Side-chain swaps in a nanobody against an AIG1-type G domain-containing protein

The target is an AIG1-type G domain-containing protein from Percomorphaceae, with the sequence: TVKISVVTSGQTFGAHDELLNQLGRKLELLQTDRDRSSVTMLFCPITSRVGSDVEAAMSNLSGTGDQNVILVLMHHTRDPSYSTAGTDWADVYPNVISSVHVLFHESVPGLLTCSQNNMAVDQMLRKL

The starting nanobody, numbered sequentially along its chain like the target, is: QVQLQESGGGLVQAGGSLRLSCAASGYTSSIYLTGWYRQAPGKEREFVAAIMDSGSTFYADSVKGRFTISRDNAKNTVYLQMNSLKPEDTAVYYCAADSFEYGGSRYWGQGTQVTVSS

This is the structural model for those sequences.
Amino acid sequence: TVKISVVTSGQTFGAHDELLNQLGRKLELLQTDRDRSSVTMLFCPITSRVGSDVEAAMSNLSGTGDQNVILVLMHHTRDPSYSTAGTDWADVYPNVISSVHVLFHESVPGLLTCSQNNMAVDQMLRKL
Amino acid sequence: QVQLQESGGGLVQAGGSLRLSCAASGYTSSIYLTGWYRQAPGKEREFVAAIMDSGSTFYADSVKGRFTISRDNAKNTVYLQMNSLKPEDTAVYYCAADSFEYGGSRYWGQGTQVTVSS
Repeated sequence: TVKISVVTSGQTFGAHDELLNQLGRKLELLQTDRDRSSVTMLFCPITSRVGSDVEAAMSNLSGTGDQNVILVLMHHTRDPSYSTAGTDWADVYPNVISSVHVLFHESVPGLLTCSQNNMAVDQMLRKL
Repeated sequence: QVQLQESGGGLVQAGGSLRLSCAASGYTSSIYLTGWYRQAPGKEREFVAAIMDSGSTFYADSVKGRFTISRDNAKNTVYLQMNSLKPEDTAVYYCAADSFEYGGSRYWGQGTQVTVSS
């Protein structure tokens, strides 16, 4: 059982819940407050510039013991080949243990079906 | 569509200083983060410092207090001031820029050698 806290920094249209459901098929996840969790999952929808959205999400994250953050960058697109190249935010923020990219769109229930989302799930499972 | 040109590398004695420059050209208005990485022989490339379009700066623990990253927006140039240099700082230093062009793009410079002699 992995104790997690869940934080969203904006509107995900249910996509973050679908991601949690996919992880829950492989691991027993228990959502708790940040004080009791071993990992904080920060879901950050990208609505403007990636840097400013990440900075805002990280600055709004509060509470003691938030040293194990998985940062989930959620890109609003229907294009399953959408480029997510850029900074590994684990290099930049010491409390971020992994950063992953997922693709979602408000017109598609859950997440886009694409290899990038499958790889993001695998990446998160390795860190949980 | 972003080109990066590093300069300022060279040979310096331990305790000395160097200033690296990373001049950007092309579609520079889309850049939201510029960073410095380094790679010593036989080692993986490692993060050194970054500056965001907001002005926020970030440093690897190994260089905090010794290195300073800054930006001159008029020249589209990012600087890395390296003070109190140590032999373990010897590496090829690379500039990287992240752009929100096409969802997300990363551009690299060619690298500049920094050698710190004891």

Nothing here was tested at the bench: all structures and all effects on binding are a model's predictions.

1. The first step, S54A in CDR2, leaves the prediction about level, and the starting design remains the incumbent. The binder's serine hydrogen-bonds to E55 on a target helix, whereas alanine, with no hydroxyl, only grazes it. Elsewhere, binder Y32 and Y37 gain hydrogen bonds to target T87 and D91, while binder D98, G104 and R106 lose some to the target loop holding S83 and T87. The serine's bond appears dispensable, or its loss is offset.

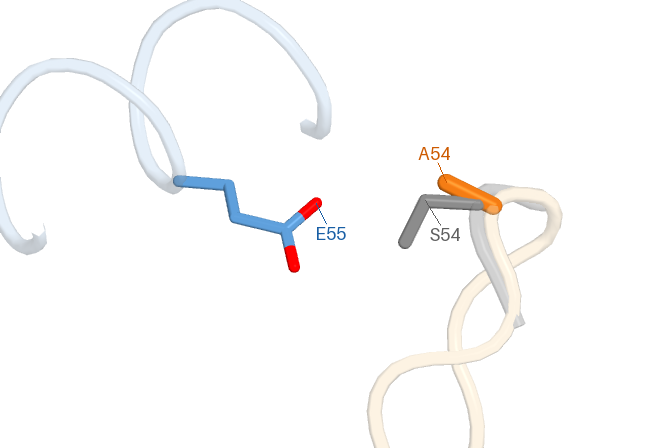
S54A beside target E55, with the old side chain in gray, the new one in orange and target residues in blue. Only one of the repeated predictions is pictured each time, with dashes for its possible hydrogen bonds; the description keeps to bonds found in a majority of the models.

2. With G104R in CDR3, the modelled interaction is essentially unchanged, and the swap is not kept. Glycine binds target S83 through its backbone. Arginine preserves that bonding and adds packing against target V50, H75, S83 and T84, but binder Y32 loses touch with target W89. There seems to be room for a large side chain here, though the extra contact brings no net gain.

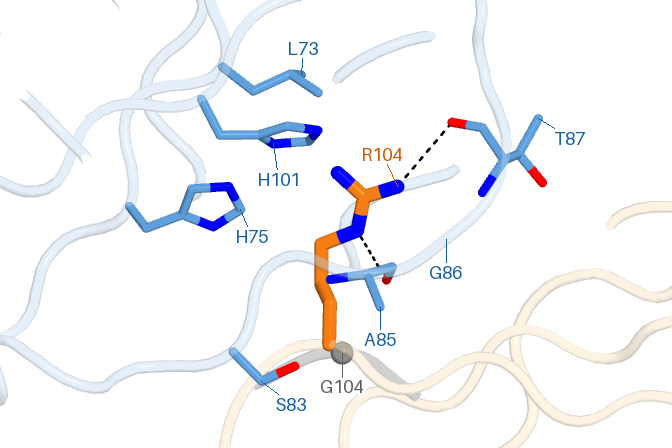
G104R with target residues including H75, S83, A85 and T87.

3. M52W+D53E+G104S comes out far behind in the prediction. In the incumbent, M52 of CDR2 lies against target G51, E55 and W89, D53 forms a salt bridge with target R49, and G104 bonds to target S83. The model cannot place the variant reliably, so its contacts are unknown. Tryptophan may be too bulky, or the longer glutamate may misalign the salt bridge, but no single swap can be blamed.

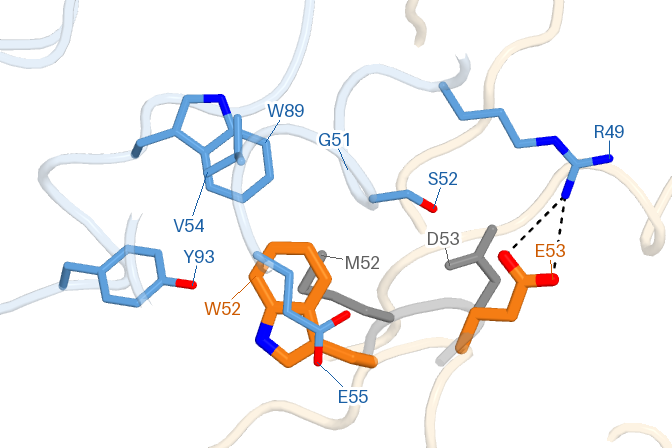
M52W and D53E among target residues including R49, G51, E55 and W89.

4. G103A makes the modelled interaction weaker and is dropped. This CDR3 glycine only skims target Y82 and S83. Alanine does pack against S83, but the neighbouring binder residue, G104, loses its backbone-to-backbone hydrogen bond to that serine. Glycine permits backbone angles that other residues resist, so even a methyl group may disturb the alignment of the two loops.

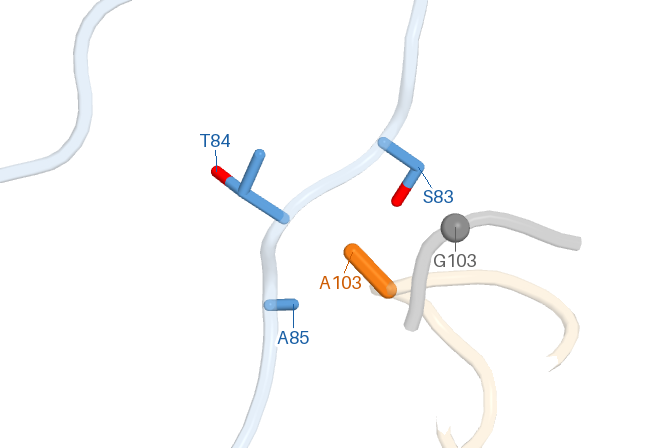
G103A near target S83, T84 and A85, with the old binder overlaid on the new pose.

5. By the model, S29G+Y32S+M52P is far less likely to bind, and no dependable pose emerges. In CDR1 of the incumbent, S29 lightly brushes target R49, while the ring of Y32 covers target V50, G51 and W89. Serine cannot offer that surface. Proline removes the reach of the binder's M52 toward the same patch and constrains the CDR2 backbone. These changes could each contribute, and the step does not separate them.

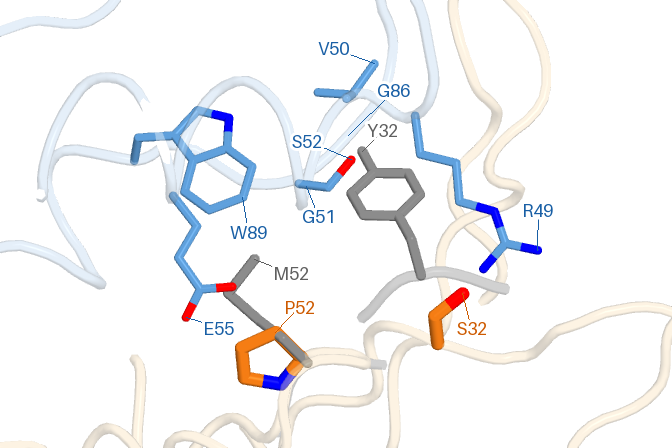
M52P and Y32S, overlaid on the earlier design's pose, near target V50, G51, E55 and W89.

6. F58W falls far behind the incumbent in the prediction. The binder's phenylalanine, in CDR2, rests on target V92 and Y93, at the end of a helix and the start of a loop. Tryptophan is also aromatic, yet the model finds no convincing arrangement for the complex. Its wider, rigid double ring plausibly does not fit the space.

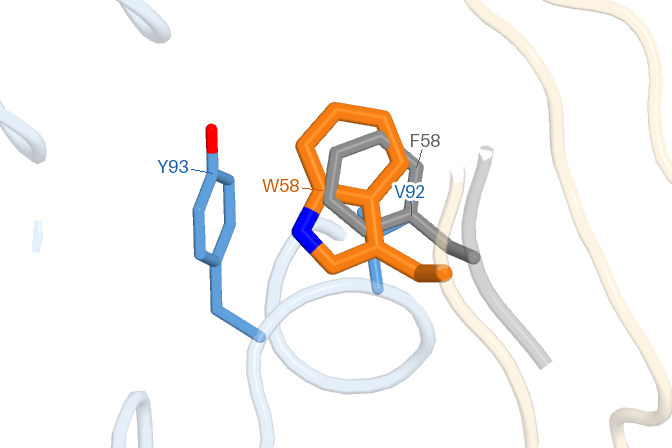
F58W next to target V92 and Y93.

7. The modelled interaction gets much weaker with M52D, which leaves the binder without a trustworthy pose. Methionine lays a flexible, nonpolar chain against target G51, E55 and W89. Aspartate is shorter and would put a negative charge close to that of E55. Lost packing and charge repulsion are both likely causes, and here the damage belongs to position 52 alone.

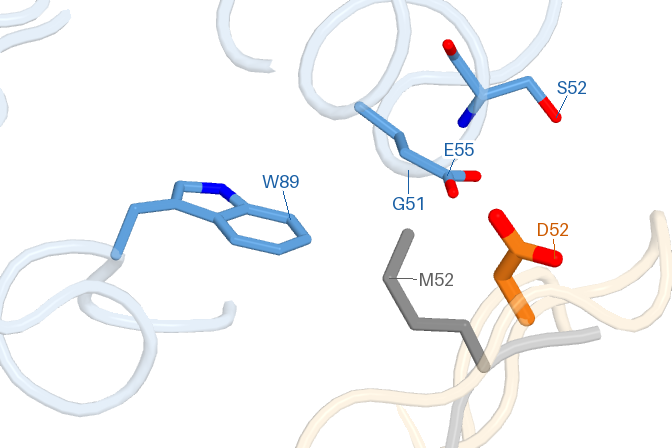
M52D with target G51, S52, E55 and W89.

8. D98L in CDR3 is also far less likely to bind, by the model. The binder's aspartate sits against target G86 and T87 and hydrogen-bonds to both the backbone and the side chain of T87. Leucine has a similar branched shape but cannot accept those bonds, and the variant's position on the target is uncertain. This exposed stretch of target backbone seems to need a polar partner.

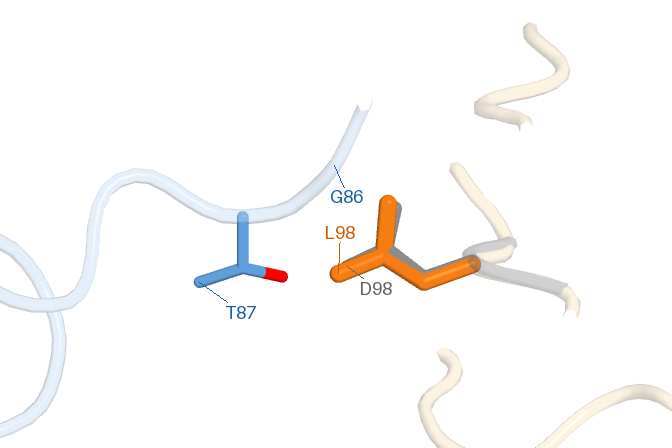
D98L, overlaid on the earlier design's pose, beside target G86 and T87.

9. Y32S+S54Q+F100Y comes out far behind in the prediction, with no reliable complex to inspect. The swaps remove the ring that covers target V50, G51 and W89, lengthen the binder's hydrogen-bonding partner for target E55, and add a hydroxyl to the CDR3 ring that lies against target R49. Y32S also featured in step 5, which casts suspicion on it, although it had company both times.

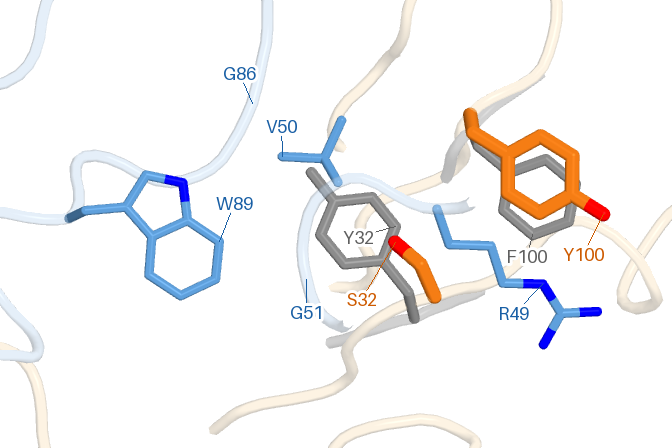
Y32S and F100Y near target R49, V50, G51, G86 and W89.

10. F58K comes out ahead in the prediction and becomes the incumbent. Lysine packs against target V92 and Y93, as phenylalanine did, presumably through the hydrocarbon part of its chain. Binder Y32 gains hydrogen bonds to the backbone and side chain of target T87, while binder M52 loses contact with target G51 and binder R106 loses its bond to T87. Read alongside F58W, this suggests that a slim, flexible chain suits the site better than a broad ring. The lysine forms no salt bridge, so the contacts do not show that its charge matters.

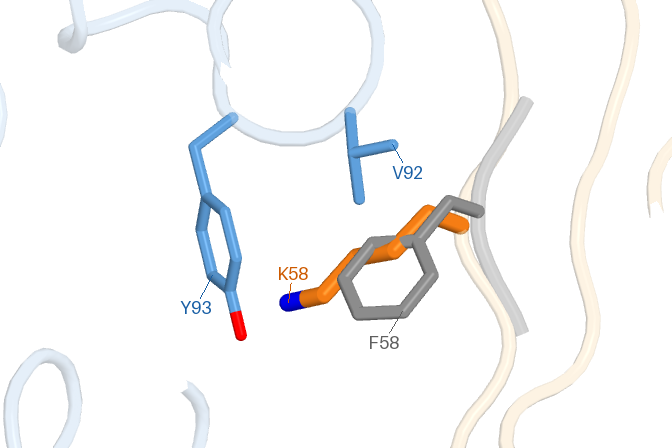
F58K against target V92 and Y93.

11. Added to F58K, M52Y+F100E+G104T makes the modelled interaction stronger, and the combination is carried forward as the incumbent. The binder's M52 was packing against target W89 and Y93. Tyrosine instead spans G51, E55 and W89 and hydrogen-bonds to Y93. At binder position 100, glutamate trades packing on target R49 for hydrogen bonds to the backbone of target V50 and to target Y82. The binder's T104 retains the bonding to target S83, packs against T84 and extends the hydrogen bonding to the backbone of T84 and A85. Binder Y32 gives up its bonds to target T87 and its contact with W89. The new polar pairings probably outweigh these losses, but the credit belongs to the swaps as a set.

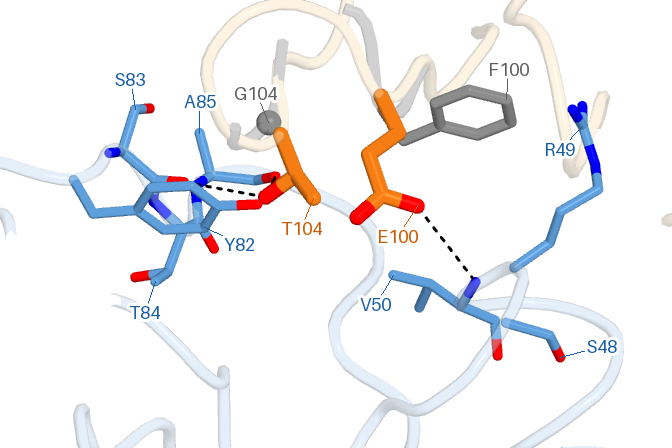
G104T and F100E among target residues including R49, V50, Y82, S83, T84 and A85.

12. Y32F is less likely to bind than the new incumbent, by the model, and is set aside. Phenylalanine packs against target V50 and G51 just as tyrosine does, and only the hydroxyl is missing. That group has no hydrogen bond to the target in the incumbent, so the contacts leave the decline unexplained.

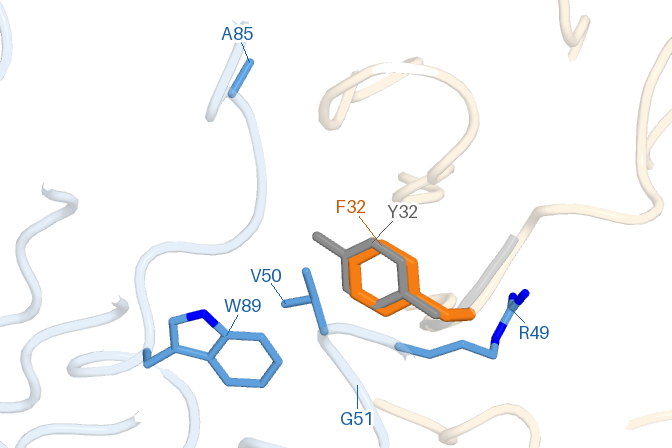
Y32F with target R49, V50, G51, A85 and W89.

13. S30Q in CDR1 makes no appreciable difference to the prediction, so the incumbent stands. Serine and glutamine both make only glancing contact with target R49. The position seems to lie at the rim of the interface, where a longer polar side chain is tolerated but finds nothing new to hold.

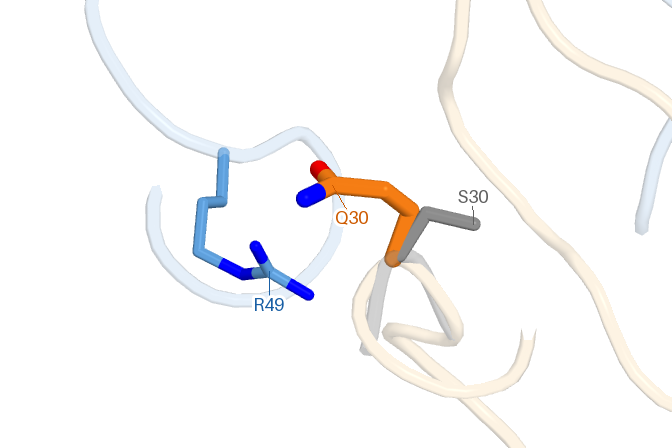
S30Q near target R49.

14. With S54D, the modelled interaction gets much weaker and the pose becomes unreliable. The binder's serine can donate a hydrogen bond to target E55, whereas aspartate would confront that glutamate with a like charge. Alanine was tolerated here in step 1, albeit in the starting design, so repulsion is a more plausible cause than the missing bond alone.

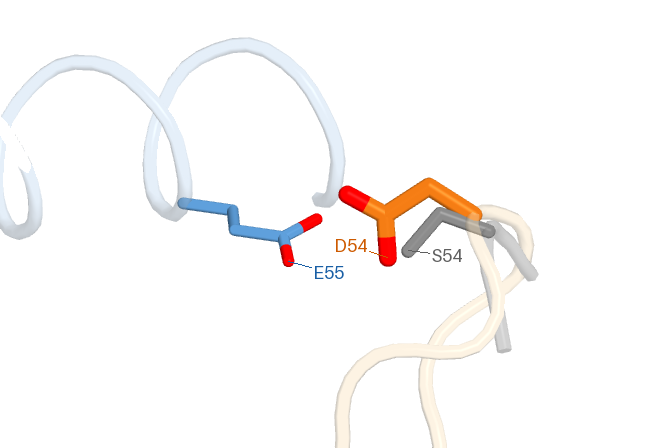
S54D, overlaid on the earlier design's pose, beside target E55.

15. S29M comes out about even in the prediction and is not adopted. In the incumbent, the backbone of binder S29 hydrogen-bonds to target R49, while methionine leaves only a faint contact. In CDR3, binder Y102 gains packing against target Y82, and the backbone of binder G103 gains a hydrogen bond to it. These shifts may roughly cancel.

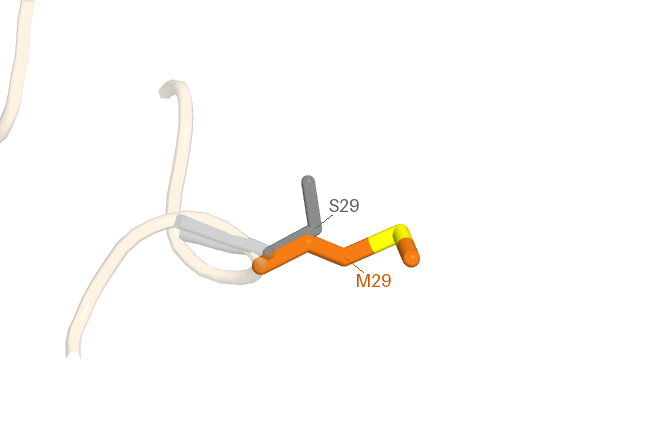
S29M, with no target residue close enough to be drawn.

16. Y32A+D98S+E100K lands far behind in the prediction, and the model cannot settle on a pose. Alanine removes the ring over target V50 and G51, and serine removes the carboxylate that holds target T87. Lysine replaces the hydrogen-bond acceptor facing target V50 and Y82 with a positive charge near target R49. Each is a plausible liability, but their shares are unknown.

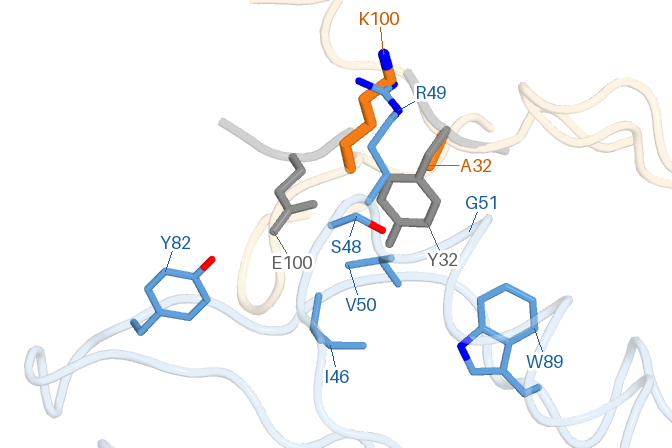
E100K and Y32A, overlaid on the earlier design's pose, near target R49, V50, G51 and Y82.

17. Y32N+Y52F+G103Y makes the modelled interaction weaker, and the incumbent is retained. The binder's N32 packs against target R49 instead of V50 and G51. Its F52 still covers target G51, E55 and W89, but merely packs against Y93 where tyrosine made a hydrogen bond. Binder Y103 turns a marginal contact with target Y82 and S83 into packing and adds a hydrogen bond to target D79. Binder E100 gains packing on target R49 and V50, while binder L33 loses target T87. The added contacts apparently fail to compensate, though no one swap is isolated as the cause.

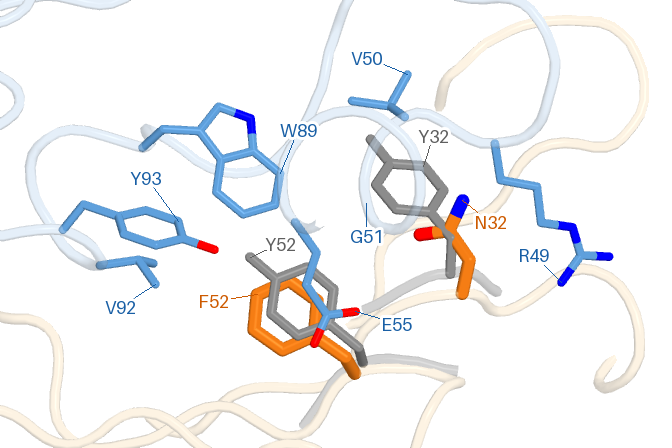
Y52F and Y32N among target residues including R49, V50, G51, E55, W89 and Y93.

The best design overall is the incumbent from step 11, carrying M52Y+F58K+F100E+G104T. It comes out far ahead of the starting nanobody in the prediction, and the model is confident of its interface.

Its sequence is: QVQLQESGGGLVQAGGSLRLSCAASGYTSSIYLTGWYRQAPGKEREFVAAIYDSGSTKYADSVKGRFTISRDNAKNTVYLQMNSLKPEDTAVYYCAADSEEYGTSRYWGQGTQVTVSS

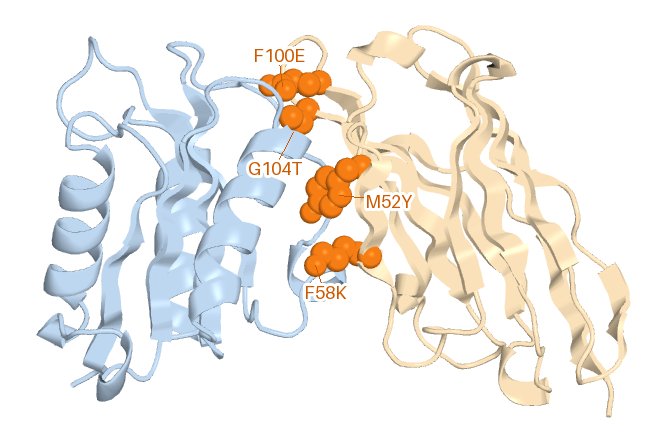
The final complex, with the target in pale blue, the binder in pale orange and the side chains that differ from the start as orange spheres.

Over the target's V50, G51 and W89, the predictions favor nonpolar and aromatic cover, supplied by binder Y32, L33 and Y52. Tyrosine is preferred to phenylalanine at 32, and the tyrosine at 52 also hydrogen-bonds to target Y93. Against target V92 and Y93, lysine is the favored residue at binder position 58, with framework F47 packing nearby on target D91 and V92.

Along the target loop from Y82 to T87, the predictions favor hydrogen-bonding partners: aspartate at binder position 98, supported by R106, and glycine at 103, which seems to let position 104 pair with the target backbone. E100 and T104 suit this region, although their support comes from a joint step with Y52. Target R49 is met by the salt bridge from binder D53, and target E55 by the neutral hydroxyls of binder S54 and S56. The side chains at binder positions 29 and 30 appear to matter little.

The predictions disfavor acidic residues at binder positions 52 and 54 near target E55, tryptophan at 58, leucine at 98 and alanine at 103. Small residues at 32 are also suspect, though they were tried only alongside other swaps.